# Mutating a nanobody against an EthD family reductase

The target was an EthD family reductase from Alphaproteobacteria.

Target sequence: MAVAQLLVYSNPAAGKEAEYNRWYDEQHIPDLLKIPGVVAAQRFTTDGGEWSYVTVYELDTADQAMVMEGIQSRVDTPAMVMSDAIDLETVKMVFCAAASPRQSR

Starting nanobody, numbered sequentially along the chain: QVKLEESGGGLVQAGGSLRLSCAASGSTSKFFFMGWFRQAPGKEREFVADILRNGDSKYYADSVKGRFTIYRDNYKNTVYLQMNSLKPEDTAVYYCNAIEIKGFRSYWGQGTQVTVSS

This is the structural model for those sequences.
């Protein structure tokens, strides 16, 4: 059960959108799902603006430091394979805590 | 070769302020993350703060939130940590970390000592 989310807004590098989507779906999300606290992920396209894509990671912890440390310990290792198809200059990350219980029909 | 050089550490009384700086030199590289970790004697290195290149994404350990402010100057390839309301528990060696966009390589500075007296 998710208690928080990490939203990652990003863009493909110019001319590399197909490669970006393949890498994100087939490599990056599987890598991130191995990080303690990250329990699910789904990617979305946006309706315009500064970012074309957002990934929503569901977290079972509200501890931002734990999740960031999990990411950083995997950078520059085989546990997190990166691609030049993502434009890292514009990436935005937002941690969100639940403001309410989940409501559903 | 990327080299990270920290400065701004020192001795300060509790409640005081310090500003740490970390400049990336010897390179025109661009960095995705720039941030700070710290390590107190006998403890594991812990995350303090980081900031992404776009400047809007900043993250802090709970123990420093509200007291420390991270910011960066991409033109100078420099990251700063403004440390206010310092406590003796903040005493540690503070390490700069930067993740280069090209190759996604991780670099670490040699550390700068911050000592907060009661």
């Amino acid at each position: 059960m998710a208690v928080a989310q990490l939203l990652v807004y990003s863009n493909p590098a110019a001319g590399k959108e197909a490669e970006y989507n393949r890498w994100y779906d087939e490599q990056h999300i599987p890598d991130l799902l191995k990080i303690p606290g990250v329990v699910a992920a789904q990617r979305f396209t946006t309706d315009g603006g500064e970012w074309s894509y957002v990934t929503v990671y569901e977290l079972d912890t509200a501890d931002q430091a734990m999740v960031m440390e999990g990411i950083q310990s995997r950078v520059d290792t085989p546990a997190m394979v990166m691609s030049d198809a993502i434009d890292l200059e514009t990436v935005k990350m937002v941690f969100c805590a639940a403001a309410s219980p989940r409501q559903s029909r | 070769q990327v080299k990270l050089e920290e400065s701004g550490g020192g001795l300060v009384q509790a409640g005081g302020s310090l500003r740490l700086s970390c400049a990336a030199s010897g390179s025109t590289s661009k960095f995705f993350f720039m941030g700070w970790f710290r390590q107190a004697p006998g403890k594991e290195r812990e995350f303090v703060a980081d900031i992404l290149r776009n400047g809007d994404s900043k993250y802090y350990a709970d123990s420093v939130k509200g007291r420390f402010t991270i910011y960066r100057d991409n033109y100078k390839n420099t990251v700063y940590l403004q440390m206010n309301s310092l406590k003796p528990e903040d005493t540690a060696v503070y390490y700069c970390n930067a993740i280069e966009i090209k190759g996604f390589r991780s670099y670490w500075g040699q550390g700068t000592q911050v000592t907060v007296s009661s």

All structures and binding outcomes here were predicted by computation, and none came from an experiment.

## Y59R and R105E

Together, Y59R and R105E were predicted to weaken binding. In CDR2, Tyr59 had lain against the target's Met68, Met93 and Phe95. Arginine kept its hydrogen bond to the Met93 backbone but lost Met68, and a charge probably suited this greasy patch poorly. In CDR3, Arg105 had grazed the target's Asp76, whereas Glu105 made no steady contact.

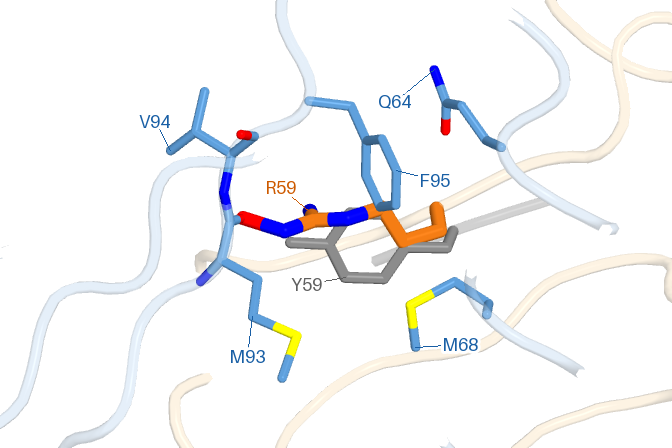
Y59R near Met68, Met93 and Phe95, with the old side chain gray, the new one orange and target residues blue. These views use one predicted model apiece and draw its polar contacts as dashes; only those that persist from model to model count as bonds in the text.

## F33W and N54F

The F33W and N54F variant was far inferior by the score. In the parent, Phe33 contacted the target's Met68, and Asn54 hydrogen-bonded to the backbone of target Val91. The variant could not be placed reliably, so contacts could not show which larger side chain was responsible.

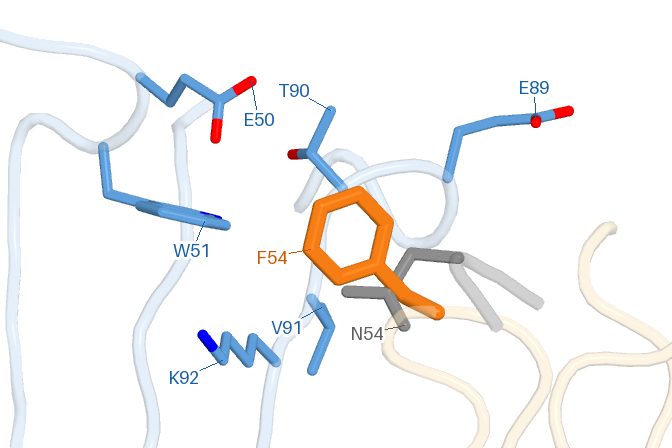
N54F beside target residues Trp51, Thr90, Val91 and Lys92.

## F104G and R105K

Pairing F104G with R105K was predicted to strengthen binding, and this variant became the parent. Phe104 in CDR3 had rested on the target's Val75, Met82 and Leu88, which glycine hardly reached. Lys105, like arginine, only brushed target Asp76. Meanwhile, the binder's Phe33 gained the target's Ile71 and Gln72. Removing the ring may have let the nanobody settle more comfortably, despite the lost hydrophobic contact.

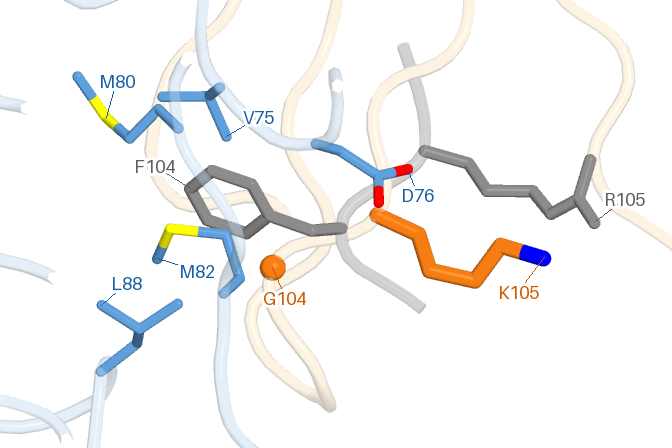
F104G and R105K near the target's Val75, Asp76, Met82 and Leu88.

## N97L and G104V

By the score, N97L with G104V was inferior to the new parent. Val104 regained contact with target Met82, but Leu97 lost the hydrogen bond and packing that Asn97 had made with target Gln72. Leucine has no polar side-chain group to offer that helical glutamine, which may explain part of the decline.

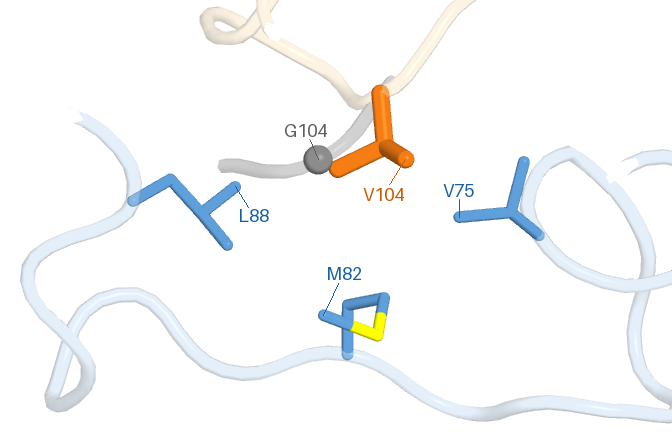
G104V facing the target's Val75, Met82 and Leu88.

## E100A and I101V

E100A and I101V gave a variant superior by the score, and both were carried forward. Within CDR3, position 100 still only skimmed target Leu88, and Val101 met the target's Leu88 and Glu89 as isoleucine had. The contacts did not explain the gain, although removing a negative charge near an acidic surface could have helped.

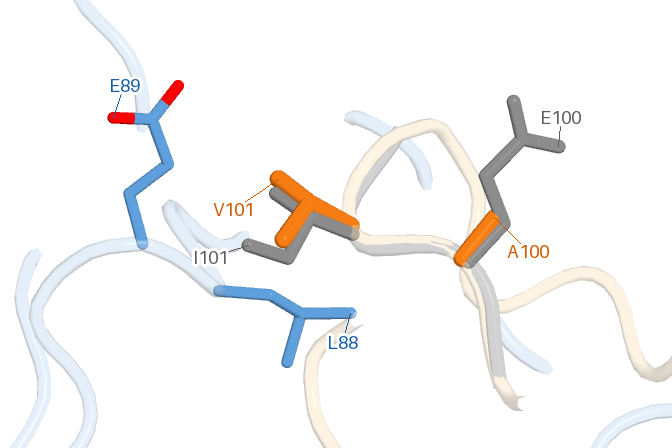
E100A and I101V next to target Leu88 and Glu89.

## F32A and L52I

Predicted binding strengthened with F32A and L52I, which joined the parent. In CDR1, Phe32 had leaned on the target's Val91 and Met93, while Ala32 sat against its Leu88. Ile52 retained leucine's contact with target Met93. The binder's Asn54 also gained packing against target Thr90 and a hydrogen bond to its backbone, suggesting that CDR2 had found a closer fit.

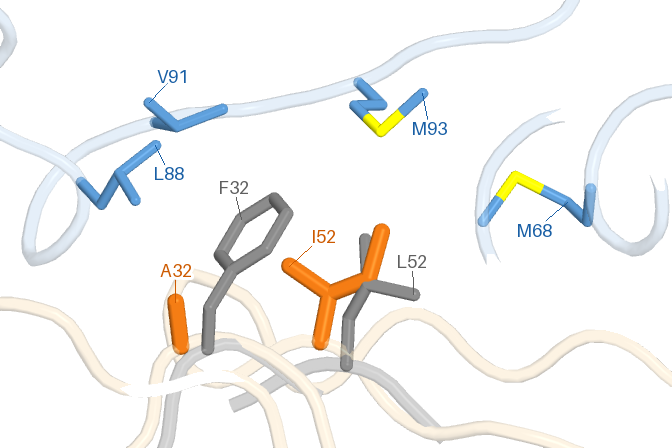
F32A and L52I among target residues Met68, Leu88, Val91 and Met93.

## D50L and G104L

D50L plus G104L was predicted to weaken binding greatly. Leu50 touched the target's Met68 and Gln72 but could not replace the hydrogen bond from Asp50 to Gln72. Leu104 covered target Val75, Met82 and Leu88, while neighbouring Gly103 lost its backbone hydrogen bond to target Asp84. The added nonpolar contact apparently failed to repay those polar losses.

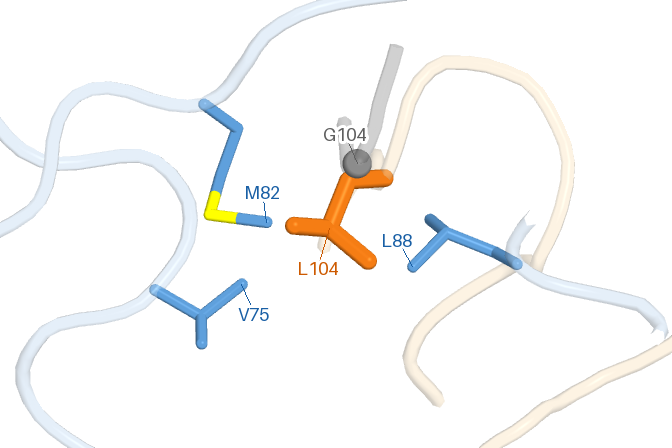
G104L against the target's Val75, Met82 and Leu88.

## I52V and N54L

The variant carrying I52V and N54L was inferior by the score. The shorter Val52 no longer reached target Met93. Leu54 lay against the target's Thr90 and Lys92 but, lacking an amide side chain, gave up the hydrogen bond to the Thr90 backbone. The binder's Ala32 also came away from target Leu88.

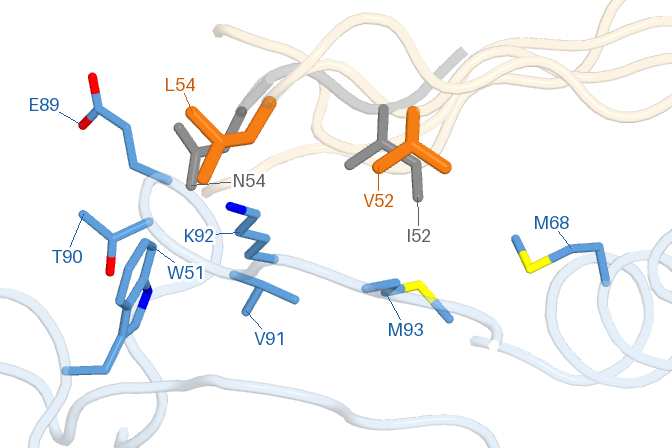
I52V and N54L alongside target Met68, Thr90, Lys92 and Met93.

## Y59R and G104Y

With Y59R and G104Y, predicted binding weakened sharply. No reliable pose emerged, leaving the new contacts unknown. In the parent, Tyr59 sat on the target's Met68 and Phe95, and Gly104 lay near its Val75 and Met82. Charge at the first site and bulk at the second were both plausible causes.

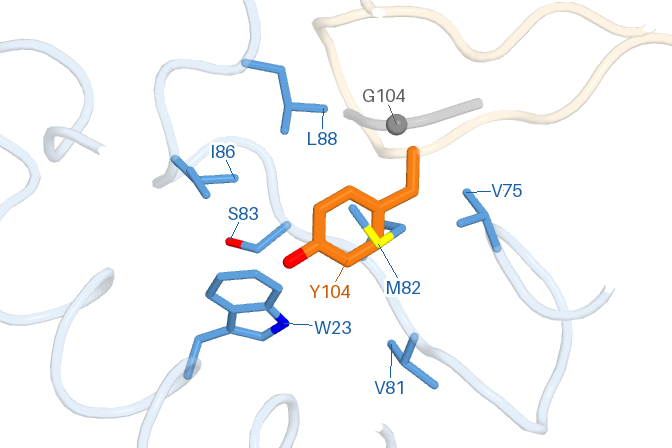
G104Y laid onto the parent's pose, near target Trp23, Val75, Met82 and Leu88.

## Y59M and G103T

Y59M combined with G103T was inferior to the parent by the score. Met59 preserved the hydrophobic contacts with target Met68 and Phe95, but not tyrosine's hydrogen bond to the Met93 backbone. Thr103 lost glycine's backbone bond to target Asp84, perhaps because a branched residue restricted the loop's shape.

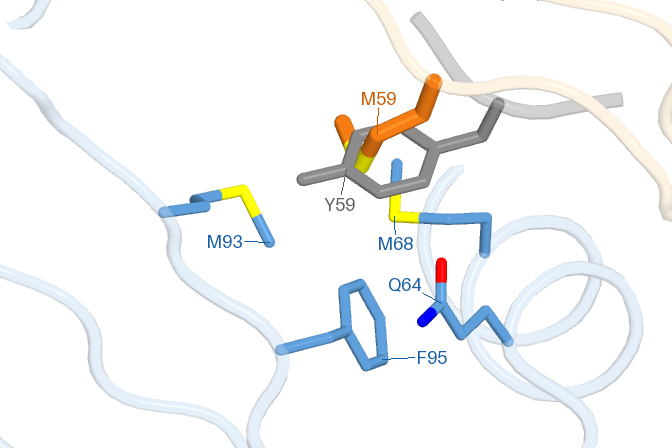
Y59M beside the target's Gln64, Met68, Met93 and Phe95.

## A32V and K105E

The mutations A32V and K105E were predicted to weaken binding. Although larger than alanine, Val32 made only glancing contact with target Leu88, and the binder's Asn54 stopped packing against target Thr90. Glu105 remained at the fringe of target Asp76, where like charges may have repelled.

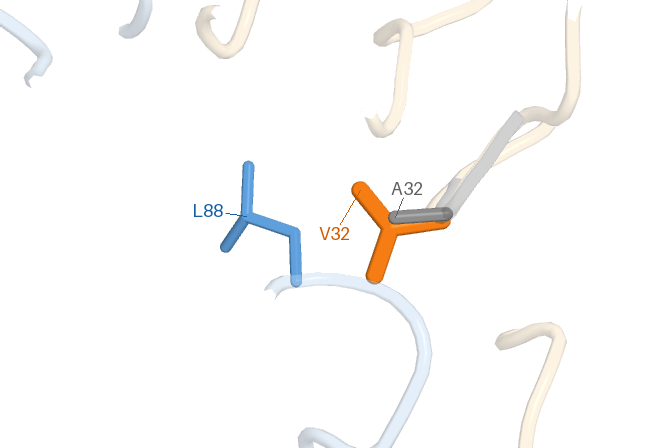
A32V next to the target's Leu88.

## F33E and S57Y

F33E with S57Y came out inferior by the score. The Phe33 ring had spanned the target's Met68, Gln72 and Met93, whereas Glu33 offered just a hydrogen bond to Gln72. Ser57 had scarcely touched target Met93, and Tyr57 reached target Lys92. However, the binder's Ile52 and Asn54 lost their hold on target Met93 and Thr90. A carboxylate was probably a poor partner for the methionines.

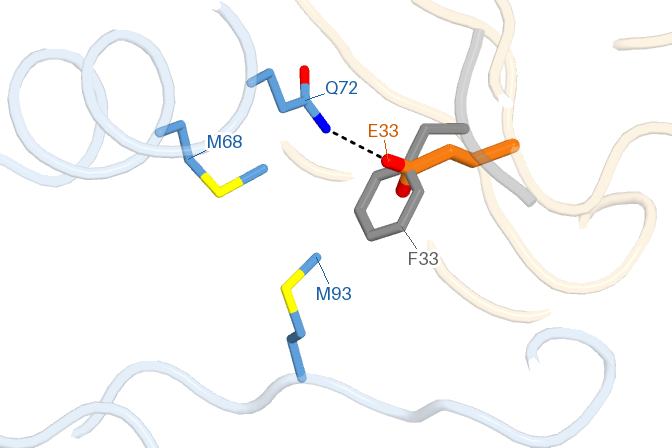
F33E among target residues Met68, Gln72 and Met93.

## I52V and K105R

I52V and K105R left predicted binding about the same, so the parent was retained. Val52 lost isoleucine's contact with target Met93, while Arg105 formed a salt bridge to target Asp76, which lysine had only brushed. The effects may have cancelled, or both may have been small. If Val52 was nearly harmless, N54L was the likelier problem in their earlier pairing.

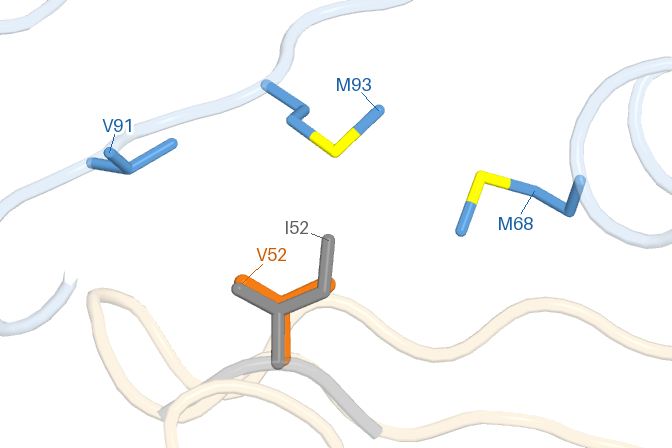
I52V near the target's Met68, Val91 and Met93.

## R53K and G103Q

Introducing R53K and G103Q was predicted to weaken binding. Lys53 traded arginine's salt bridge with target Glu89 for a hydrogen bond to the Val91 backbone, and adjacent Asn54 let go of target Thr90. Gln103 kept glycine's backbone bond to target Asp84 and added side-chain contacts there, so the visible losses lay in CDR2.

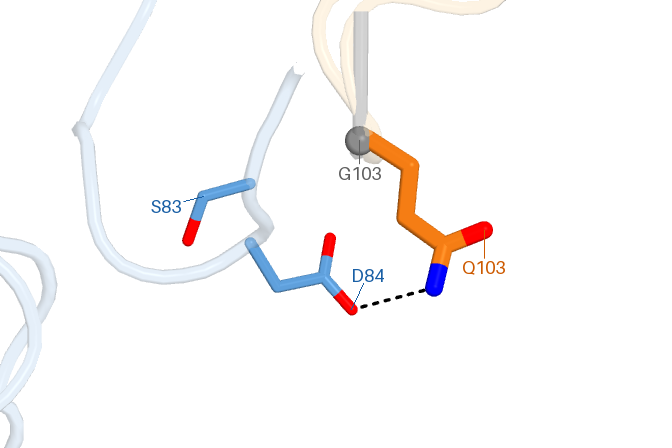
G103Q beside target Ser83 and Asp84.

## N54T and G104F

By the score, N54T with G104F was far inferior. Thr54 exchanged asparagine's hydrogen bond to the target backbone at Thr90 for bonds at Glu89 and Val91. Phe104 returned to target Val75, Met82 and Leu88, but the binder lost the Gly103 bond to Asp84 and the Ala32 contact with Leu88. As with leucine, filling position 104 seemed to disturb the loop.

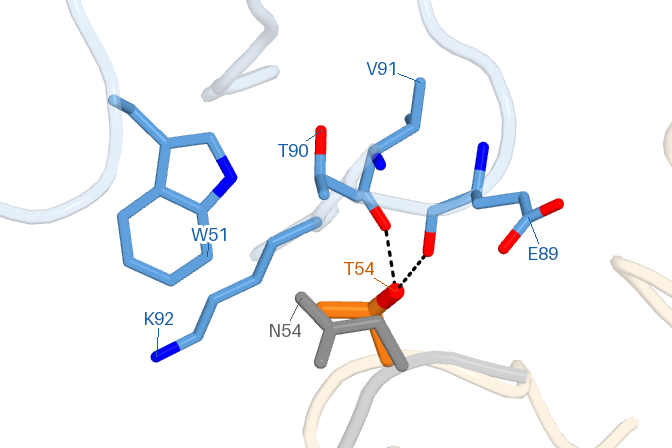
N54T along the target's Glu89, Thr90, Val91 and Lys92.

## K30R and G104K

K30R and G104K were predicted to weaken binding substantially. Arg30 preserved lysine's salt bridge with target Glu89. Unlike glycine, Lys104 pressed against the target's Met82 and Leu88, paired with Asp84 and hydrogen-bonded to the Ile86 backbone. Yet the binder's Phe33 and Tyr59 both lost target Met68, and Val101 lost target Leu88. Accommodating the lysine may have shifted the wider interface.

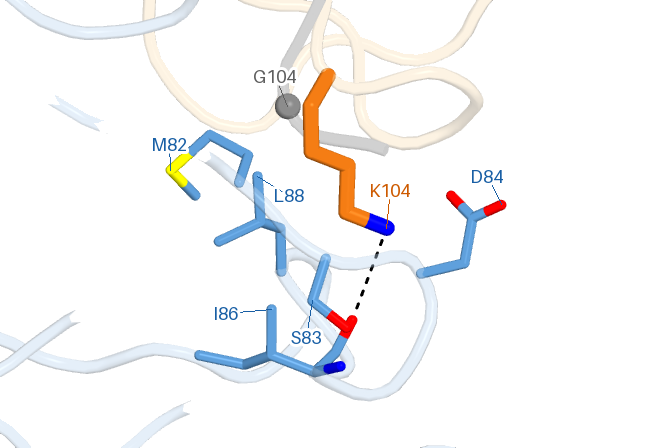
G104K near target Met82, Asp84, Ile86 and Leu88.

## D50E and Y59T

The D50E and Y59T variant was roughly level by the score and was not carried forward. Glu50 maintained aspartate's hydrogen bond to target Gln72. Thr59 contacted the target's Gln64 and Met68, giving up Phe95 and the Met93 backbone bond. Those tyrosine contacts therefore appeared dispensable, at least alongside Glu50.

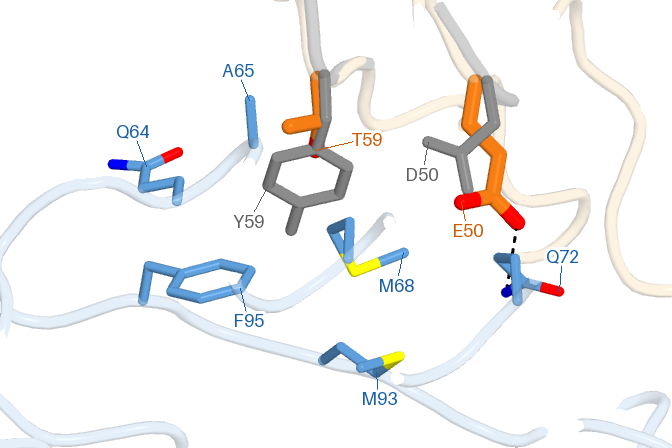
D50E and Y59T with the target's Gln64, Met68, Gln72, Met93 and Phe95.

## N97S and G103A

Modelled binding weakened with N97S and G103A. Ser97, shorter than asparagine, lost the hydrogen bond to target Gln72. Ala103 merely grazed the target's Met82, Ser83 and Asp84, without glycine's backbone bond to Asp84. Either loss could have accounted for the result.

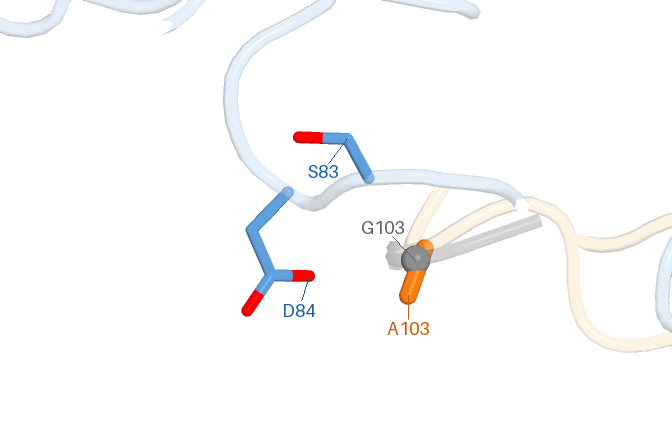
G103A facing target Ser83 and Asp84.

## A32F and K105R

The reversions A32F and K105R were inferior by the score. Phe32 swapped alanine's contact with target Leu88 for Val91 and Met93, and the binder's Asn54 lost its packing against target Thr90. Arg105 again turned a marginal contact with target Asp76 into a salt bridge. Since K105R had been tolerated alongside I52V, the bulky Phe32 was the likelier cause.

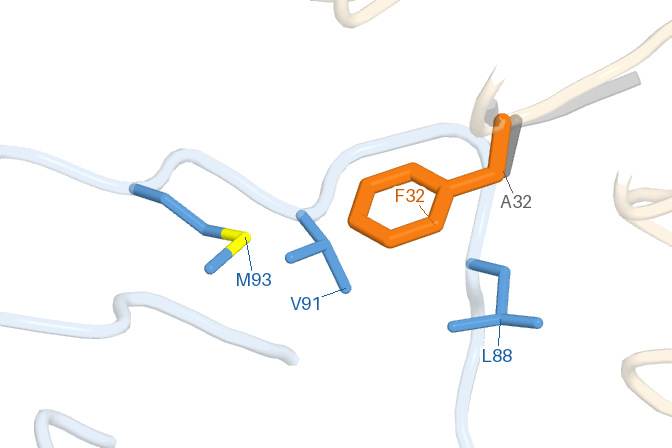
A32F near the target's Leu88, Val91 and Met93.

## The final design and what the predictions favored

The best design carried F32A, L52I, E100A, I101V, F104G and R105K, and was far superior to the starting nanobody by the score.

Final sequence: QVKLEESGGGLVQAGGSLRLSCAASGSTSKFAFMGWFRQAPGKEREFVADIIRNGDSKYYADSVKGRFTIYRDNYKNTVYLQMNSLKPEDTAVYYCNAIAVKGGKSYWGQGTQVTVSS

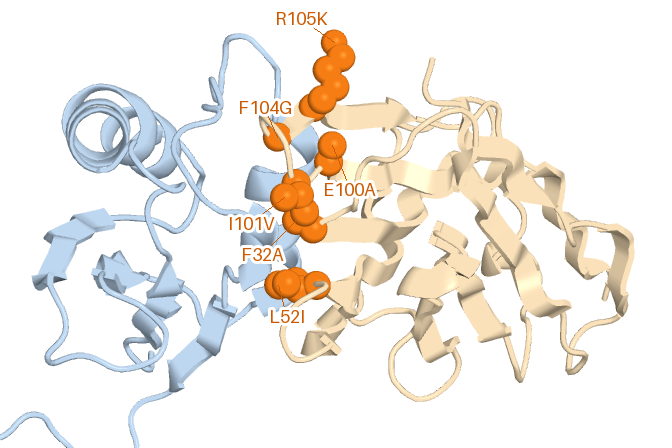
The final complex, with the target pale blue, the binder pale orange and the mutated side chains as orange spheres.

Because mutations came in pairs, preferences at single positions remained inferences. The predictions favored hydrophobic cover for the target's Met68, Met93 and Phe95, supplied by the binder's Phe33, Ile52 and Tyr59, although Thr59 was tolerated with Glu50. The binder's Ile99 and Val101 covered target Val75 and Leu88, while framework Phe37 and Phe47 rested on the helix bearing target Ala65 and Gln72.

Around that core, the models favored specific polar partners on the binder: an acid at 50 and asparagine at 97 for target Gln72, Lys30 and Arg53 for target Glu89, and Asn54 for the backbone of target Thr90. The CDR3 backbone at Gly103 and Ser106 bonded to the target's Asp84 and Asp76.

The predictions also favored small residues, namely alanine at 32 and glycine at 103 and 104. They disfavored variants with glutamate at 33 or 105, arginine at 59, or hydrophobic replacements at 50, 54 or 97. The most consistent warning concerned position 104, where every variant that restored a side chain was predicted to bind more weakly, even when that side chain gained contacts.